# A Nanobody on the Helices of a DUF4287 Domain: Worked Questions on Its Interface

## The two chains and the site

The target is a DUF4287 domain-containing protein, and the binder is a nanobody, a single antibody domain that meets its target mainly through three loops, CDR1, CDR2 and CDR3.

Target sequence: MGLSPKEMETAIINNLPAKTGKSINEWFNVLLKENLASNKEMKACLKEKHQVGHFQAQTIVKMYLEQ

Starting binder sequence: EVQLVESGGGLVQPGGSLRLSCAASGRTDSLSAMAWFRQAPGQEREFVAGIKWFGGRTLYADSVRGRFTNSRDNSKNTLYLQMNSLRAEDTAVYYCAADYRVPLSELYRPSAYNYWGQGTLVTVSS

In silico complex, binder last:
């Protein structure tokens, strides 16, 4: 059976240290320091400046804005 | 995966105080939120207090606001619930819960949490 959306997000979250070198809470601190104004800018920062993959960046920014 | 162990429950008279602890171990660095719930006999599990892992924002049920305080130590692996001015209606088993994906709007919902401790009993009785 396939994973639910929440299960897929949880898997992405838990794999971030292995895939990117930082936990999701560490990525939140990176975004806090960048102080960017928009969803698009935050995703671009993660993808372009930090080489984070598309789904990882999407999940990080979504959850950051939900804090 | 995170594992949770509650402690600090006991018998206390009305007006007394207790401090509950929830020790988190395992994968804790990616947690989204932790929360306290309680369940009295014959009742549904009730939200007490919750805290977002990043930033530390804390929400309280109206019934405990001003009497209970959530806090965590600098290690971020232990959540405390300081319970003051205890009343008979606070009698319950208190559960610690956590998950990796809990939006702020869902902090109060038991269904948002997949990881639970075994509970610690608080009895408030004269």
């Amino acid at each position: 059976m396939g994973l639910s959306p929440k299960e897929m997000e949880t898997a992405i979250i838990n794999n971030l240290p292995a895939k990117t070198g930082k936990s999701i809470n560490e990525w939140f601190n990176v975004l806090l320091k960048e102080n960017l104004a928009s969803n698009k800018e935050m995703k671009a920062c993660l993808k372009e400046k930090h080489q984070v993959g598309h789904f990882q960046a999407q999940t990080i920014v979504k959850m950051y804005l939900e804090q | 995966e995170v594992q949770l162990v509650e402690s600090g429950g006991g018998l206390v008279q009305p007006g007394g105080s207790l401090r509950l602890s929830c020790a988190a171990s395992g994968r804790t660095d990616s947690l989204s939120a932790m929360a306290w719930f309680r369940q009295a006999p014959g009742q549904e599990r009730e939200f007490v207090a919750g805290i977002k892992w990043f930033g530390g924002r804390t929400l309280y049920a109206d019934s405990v606001r001003g009497r209970f305080t959530n806090s965590r130590d600098n290690s971020k692996n232990t959540l405390y619930l300081q319970m003051n001015s205890l009343r008979a209606e606070d009698t319950a088993v208190y559960y610690c819960a956590a998950d990796y994906r809990v939006p702020l709007s869902e902090l109060y919902r038991p269904s948002a949490y997949n990881y639970w401790g075994q509970g610690t009993l608080v009895t408030v009785s004269s």

Residues are numbered sequentially along each chain. The structures and the binding effects below are all computed; none has been measured.

The modelled site is mostly helical. It includes the target's Lys6, Glu9, Thr10, Ile13 and Asn14, then Ile24, Asn25, Phe28, Asn29 and Leu32, and near the end of the chain Met63, Tyr64 and Glu66. Ser23 and Gln67 lie in loops. In the starting complex, the binder's CDR1 sits by Asn14, Ser23 and Asn25, and Phe54 of CDR2 packs against Phe28, Asn29, Leu32 and Tyr64. In CDR3, Asp99 forms a salt bridge with Lys6, Tyr100 packs on Thr10 and Asn14, and Arg101 reaches Glu9 and Glu66. This binder is the current lead until a candidate replaces it.

## CDR1 and CDR2 at the rim: positions 30 and 52

What is the expected effect of the CDR1 substitution S30I on binding?

Prediction: it is expected to diminish binding, so the current lead stays. The binder's Ser30 makes only marginal contact with the target, whereas Ile30 packs on the target's Ile13 and Asn14. Meanwhile the binder's Arg27 and Tyr100 lose their packing on Asn14, and Asp29 loses its packing on Ser23. The larger side chain may gain its contacts at its neighbours' expense.

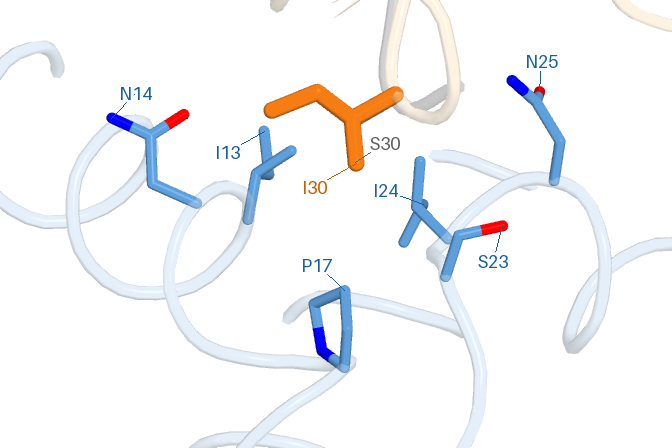
S30I in close-up, with the old side chain gray, the new one orange and target residues, including Ile13, Asn14 and Ile24, blue. Each close-up shows one of several predicted models, with close polar atoms joined by dashes; the discussion ignores those that don't recur across predictions.

Determine whether binding rises after the CDR2 substitution K52T.

Prediction: no, it falls, and Lys52 is kept. Both side chains only graze the target's Gln67, and with Thr52 the binder's Arg57 even gains a hydrogen bond to the backbone of Gln67. The listed contacts therefore don't explain the decline.

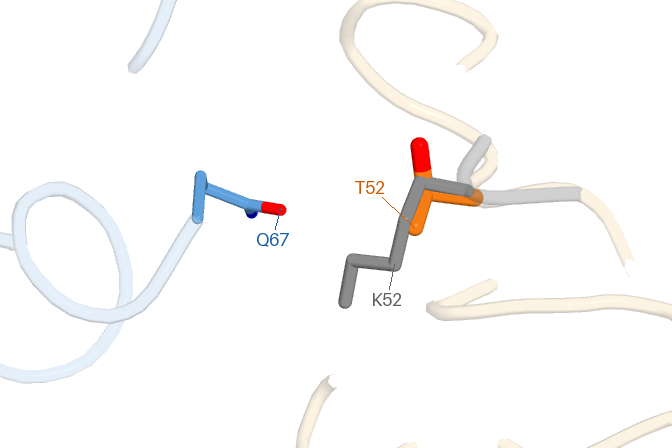
K52T in close-up, beside the target's Gln67.

## CDR3 and its CDR1 neighbour: positions 101, 29 and 103

Does the CDR3 substitution R101I leave the binder binding the target better or worse than the current lead?

Prediction: better, and R101I is carried forward. Arg101 packs on the target's Lys6, Glu9, Ile13 and Met63, forms salt bridges with Glu9 and Glu66, and sits near the like-charged Lys62. Ile101 keeps all four packing contacts but gives up the salt bridges. An apolar side chain may simply suit Ile13 and Met63 better, while also removing the like charge near Lys62.

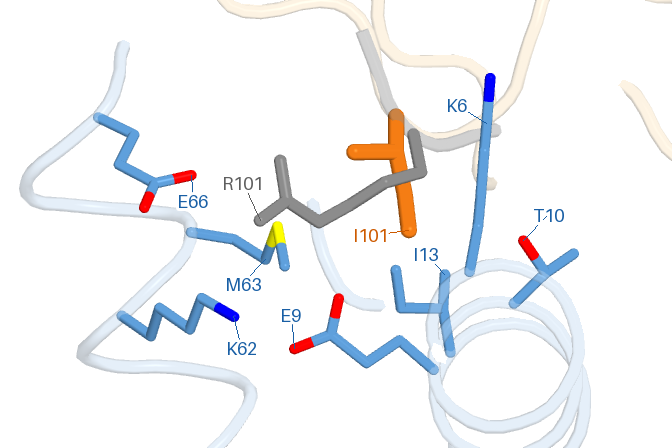
R101I in close-up, with target residues including Lys6, Glu9, Ile13, Met63 and Glu66.

Does D29F, in CDR1, give this binder better affinity for the target than the current lead has?

Prediction: no, much poorer affinity, and Asp29 remains. In the lead, the backbone of Asp29 hydrogen-bonds to the target's Ser23 and Asn25, and its side chain packs on Ser23. The model places Phe29 without confidence, so its contacts can't be read. A bulky aromatic ring in place of a small acid may not fit here.

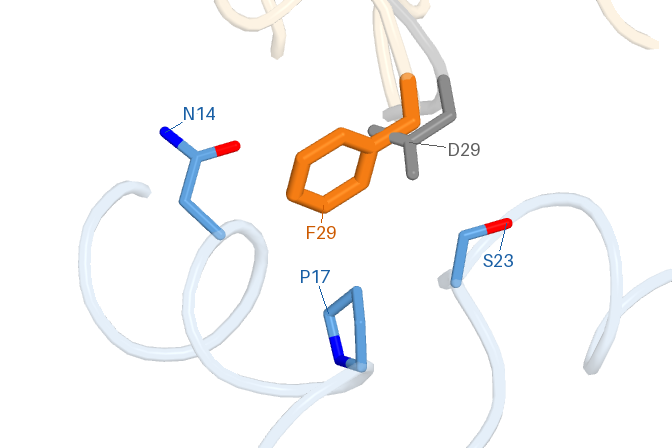
D29F laid onto the earlier design's pose, near the target's Asn14, Pro17 and Ser23.

Could I101D boost the binder's hold on the target?

Prediction: no, it likely reduces binding by a large margin, and Ile101 stays. Asp101 still packs on the target's Lys6, Glu9 and Ile13 but loses Met63, and its negative charge lies close to that of Glu9. Repulsion there, together with the loss of an apolar side chain, is a likely reason.

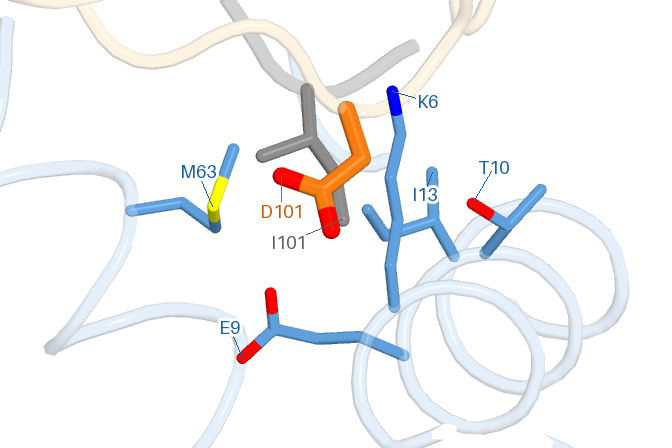
I101D in close-up, with the target's Lys6, Glu9, Thr10, Ile13 and Met63.

What effect on binding is expected from P103K, also in CDR3?

Prediction: it is expected to enhance binding, and Lys103 joins the current lead. Both Pro103 and Lys103 only brush the target's Glu66, so the contacts themselves barely change. Opposite charges could still favor lysine near this glutamate, though that is an inference.

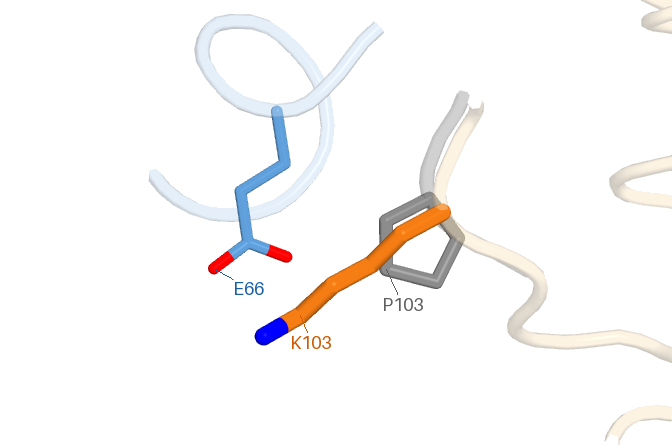
P103K in close-up, beside the target's Glu66.

## CDR1 facing Asn14 and Asn25: positions 27 to 31

Determine whether binding rises when R27N + L104F + A112G are made together, the first in CDR1 and the other two in CDR3.

Prediction: yes, it rises, and all three substitutions are carried forward. Arg27 hydrogen-bonds to the backbone of the target's Asn14 and packs on that residue; Asn27 keeps a hydrogen bond to Asn14. Phe104 lightly touches Gln67, where Leu104 has no steady contact, and the backbone of Gly112 hydrogen-bonds to Lys6. Elsewhere, the binder's Lys52 gains a hydrogen bond to Gln67 and Lys103 now packs on Glu66, while Asp29 loses its packing on Ser23. The gain belongs to the set, as nothing here separates its members.

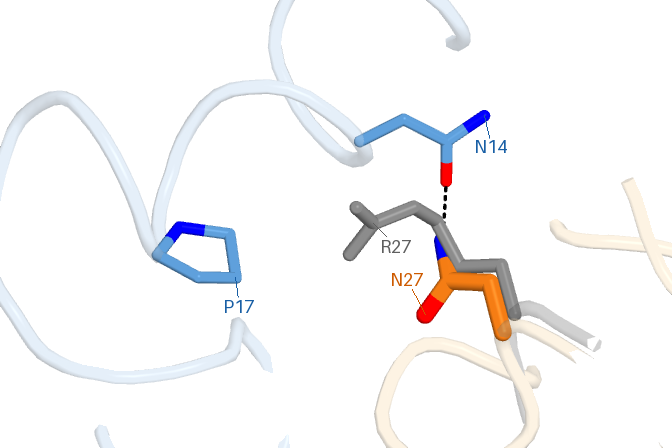
The R27N part of the candidate in close-up, near the target's Asn14 and Pro17.

Does T28I, in CDR1, leave the binder binding better or worse than the current lead?

Prediction: neither; binding looks about equal, and the lead keeps Thr28. Neither side chain has a steady contact with the target, which fits the flat result.

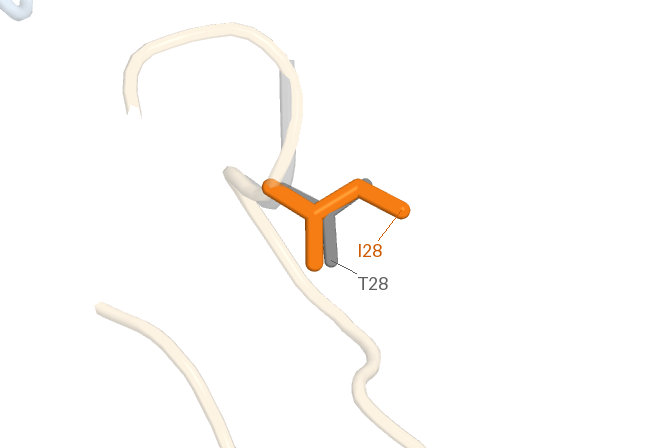
T28I in close-up, where no target residue is close enough to be drawn.

Does D29Q + L31P + G112A give better affinity than the current lead has?

Prediction: no, far poorer affinity, and the lead is unchanged. In the lead, the backbones of these three residues hydrogen-bond to the target: Asp29 to Ser23 and Asn25, Leu31 to Asn25, and Gly112 to Lys6. None of the replacements is placed confidently, so the fate of those bonds is unknown, and this candidate alone can't divide the blame.

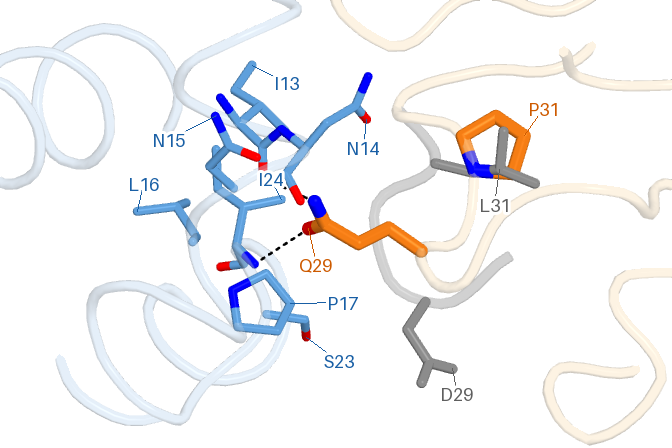
D29Q + L31P in close-up, with target residues including Asn14, Ser23 and Ile24.

Could L31P on its own boost binding?

Prediction: no, it likely reduces binding greatly, and Leu31 stays. This shows that L31P is harmful by itself in the model, without clearing the two substitutions that accompanied it before. Leu31 contributes a backbone hydrogen bond to the target's Asn25, and the pose of Pro31 is uncertain. Proline's rigid ring restricts the backbone, which may disturb that contact.

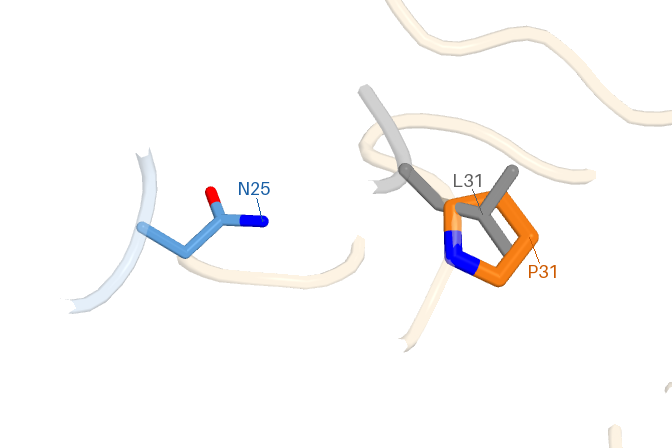
L31P laid onto the earlier design's pose, beside the target's Asn25.

## CDR3 along the first helix: positions 100 and 101

What is the expected effect of Y100V on binding?

Prediction: it is expected to diminish binding strongly, so Tyr100 is retained. Tyr100 packs on the target's Thr10 and Asn14; Val100 packs on Thr10 and Ile13 instead. The change also coincides with losses elsewhere in the binder: Asp29's backbone bond to Ser23, Lys52's hydrogen bond to Gln67 and Lys103's packing on Glu66. Valine is smaller and lacks an aromatic ring, which may leave this spot poorly filled.

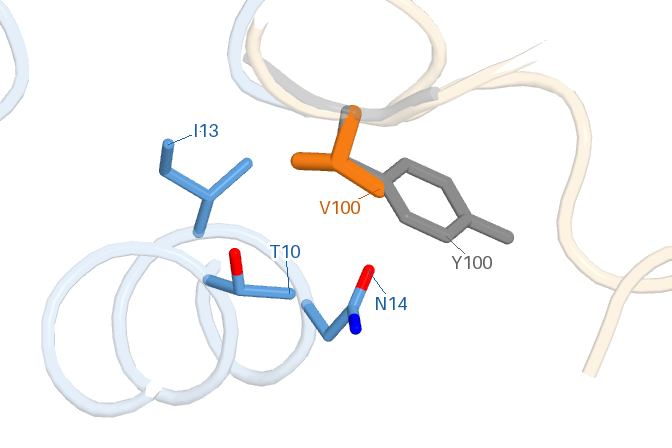
Y100V in close-up, with the target's Thr10, Ile13 and Asn14.

Determine whether binding rises after N27R + Y100H + K103P.

Prediction: no, it falls far, and the lead is kept. Arg27 packs on the target's Asn14 but lacks Asn27's hydrogen bond, and Pro103 only skims Glu66, where Lys103 packs. His100 retains Tyr100's contacts with Thr10 and Asn14. Lys52 loses its hydrogen bond to Gln67, although Arg57 gains one to that residue's backbone and Asp29 packs on Ser23. The drop can't be assigned to any single substitution.

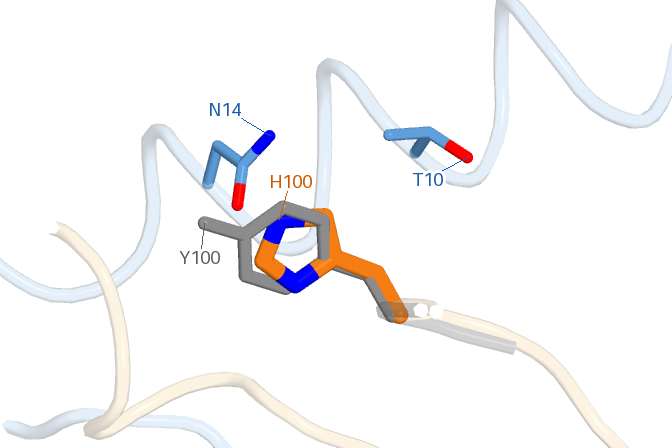
The Y100H part of the candidate in close-up, with the target's Thr10 and Asn14.

Does I101Y leave the binder better or worse than the current lead?

Prediction: worse, and Ile101 stays. Tyr101 gains a backbone hydrogen bond to the target's Lys6 and another hydrogen bond to Lys62, while packing on Lys6, Glu9 and Met63. It no longer packs on Ile13. The added polar contacts evidently don't compensate in the model, perhaps because this spot favors a compact apolar side chain.

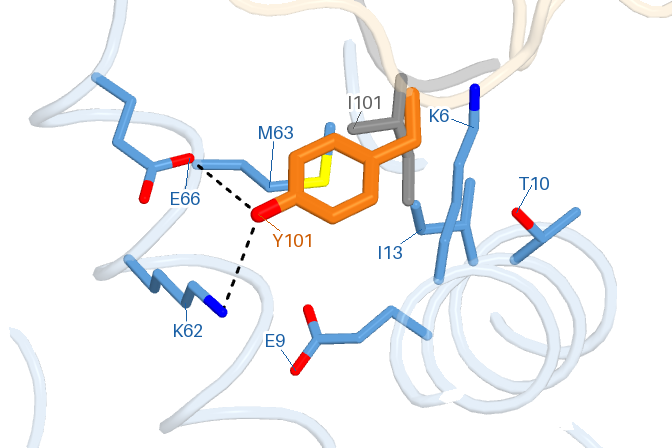
I101Y in close-up, with target residues including Lys6, Glu9, Ile13, Lys62 and Met63.

## CDR2 against Phe28 and Leu32: position 54

Does F54N give this binder better affinity than the current lead has?

Prediction: no, much poorer affinity, and Phe54 remains. Phe54 packs on the target's Phe28, Asn29 and Leu32, whereas Asn54 only grazes Asn25, Phe28 and Asn29. A small polar side chain is a likely mismatch for the apolar Phe28 and Leu32.

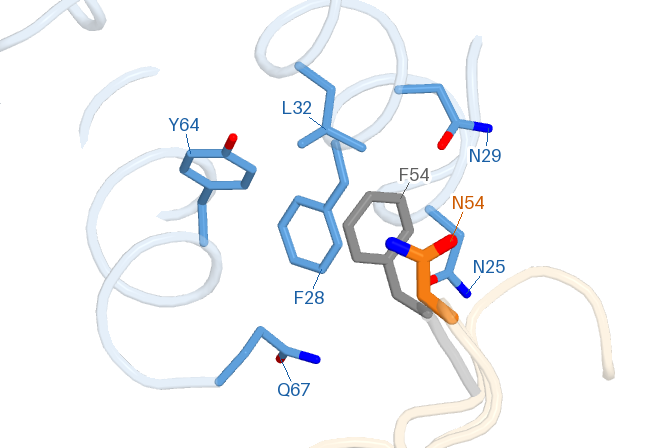
F54N in close-up, with target residues including Phe28, Asn29, Leu32 and Tyr64.

Could F54L boost binding instead?

Prediction: no, it likely reduces binding, and Phe54 is kept again. Leu54 is apolar but packs only on the target's Phe28, losing Asn29 and Leu32. Asp29's backbone bond to Ser23 also disappears. Leucine's smaller, non-aromatic side chain may cover too little of this surface.

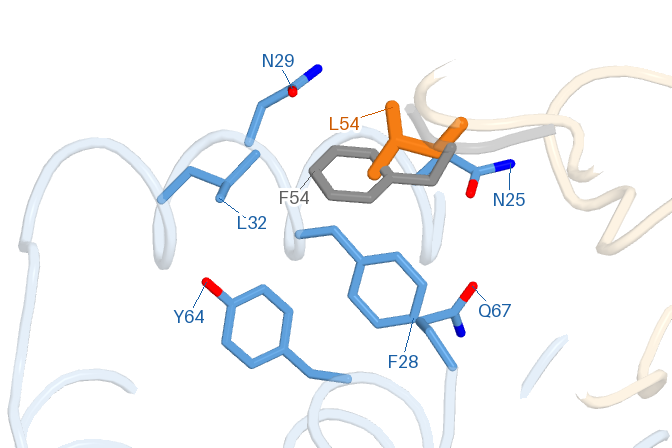
F54L in close-up, with target residues including Phe28, Asn29, Leu32 and Tyr64.

## Returning to all three loops: positions 101, 30, 31, 52 and 112

What effect on binding is expected from I101H?

Prediction: it is expected to diminish binding, so Ile101 remains in the lead. His101 keeps the packing on the target's Lys6, Glu9, Ile13 and Met63 and adds a hydrogen bond to Glu9, but Gly112's backbone bond to Lys6 is lost. Histidine's greater polarity may suit the apolar part of this pocket less well.

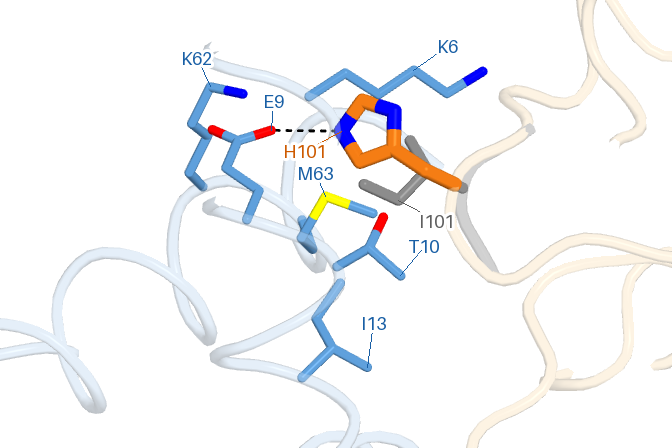
I101H in close-up, with target residues including Lys6, Glu9, Ile13 and Met63.

Determine whether binding rises after S30D.

Prediction: no, it falls sharply, and Ser30 stays. Asp30 packs on the target's Ile13 and hydrogen-bonds to the backbone of Ile24, so the contacts listed give no direct reason for the loss. Like isoleucine at this position, aspartate is larger than serine, and space may be limited.

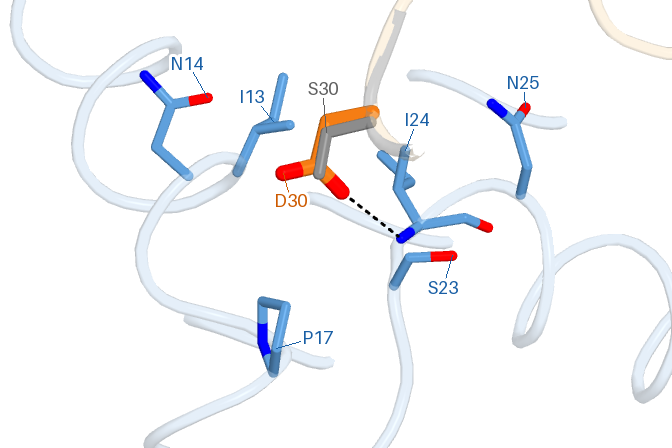
S30D in close-up, with target residues including Ile13, Asn14, Ser23 and Ile24.

Does L31H + K52H + G112A leave the binder better or worse than the current lead?

Prediction: far worse, and the lead stands. Leu31 and Gly112 supply backbone hydrogen bonds to the target's Asn25 and Lys6, and Lys52 both packs on and hydrogen-bonds to Gln67. The replacements have no reliable placement, so neither the mechanism nor the share of each substitution can be settled.

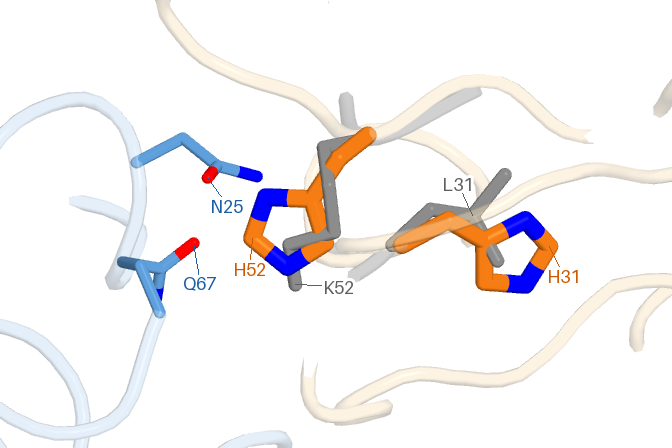
K52H + L31H laid onto the earlier design's pose, near the target's Asn25 and Gln67.

The overall best is therefore the starting binder with R27N + R101I + P103K + L104F + A112G, predicted to bind far better than the start.

Final binder sequence: EVQLVESGGGLVQPGGSLRLSCAASGNTDSLSAMAWFRQAPGQEREFVAGIKWFGGRTLYADSVRGRFTNSRDNSKNTLYLQMNSLRAEDTAVYYCAADYIVKFSELYRPSGYNYWGQGTLVTVSS

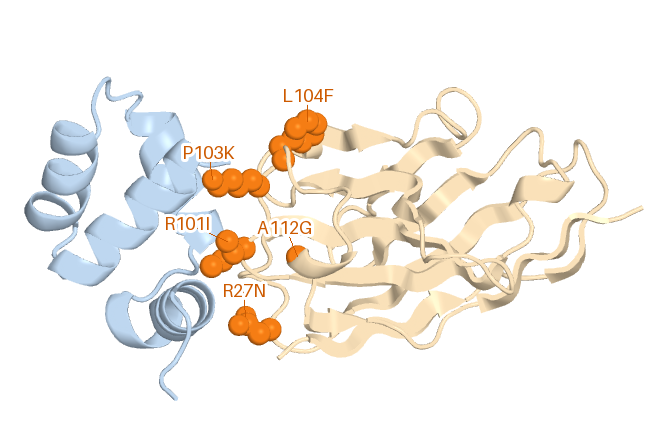
The whole final complex, target pale blue and binder pale orange, with side chains that differ from the start as orange spheres.

## What this target wants from a binder

The predictions favor an apolar side chain at position 101, against the target's Ile13 and Met63. Isoleucine surpasses arginine there, and aspartate, tyrosine and histidine all fall short of it, even when they add a polar contact. Position 54 favors a large aromatic: phenylalanine covers Phe28, Asn29 and Leu32 better than leucine or asparagine. Tyrosine is favored at position 100 over valine; histidine there was tried only in company.

In CDR1, keep Asp29 and Leu31, whose backbones meet Ser23 and Asn25, and avoid proline at 31. Keep position 30 small. Position 28 appears tolerant of isoleucine.

Lysine is favored at 52, near Gln67, and at 103, near Glu66, although contacts explain those preferences only partly. Asn27, Phe104 and Gly112 are supported as a group, not individually. Asp99's salt bridge with Lys6 looks worth preserving, but no substitution tests it.

The broader lesson is that a new contact doesn't guarantee a better predicted binder. What matters is whether the side chain suits its surroundings and leaves neighbouring contacts intact.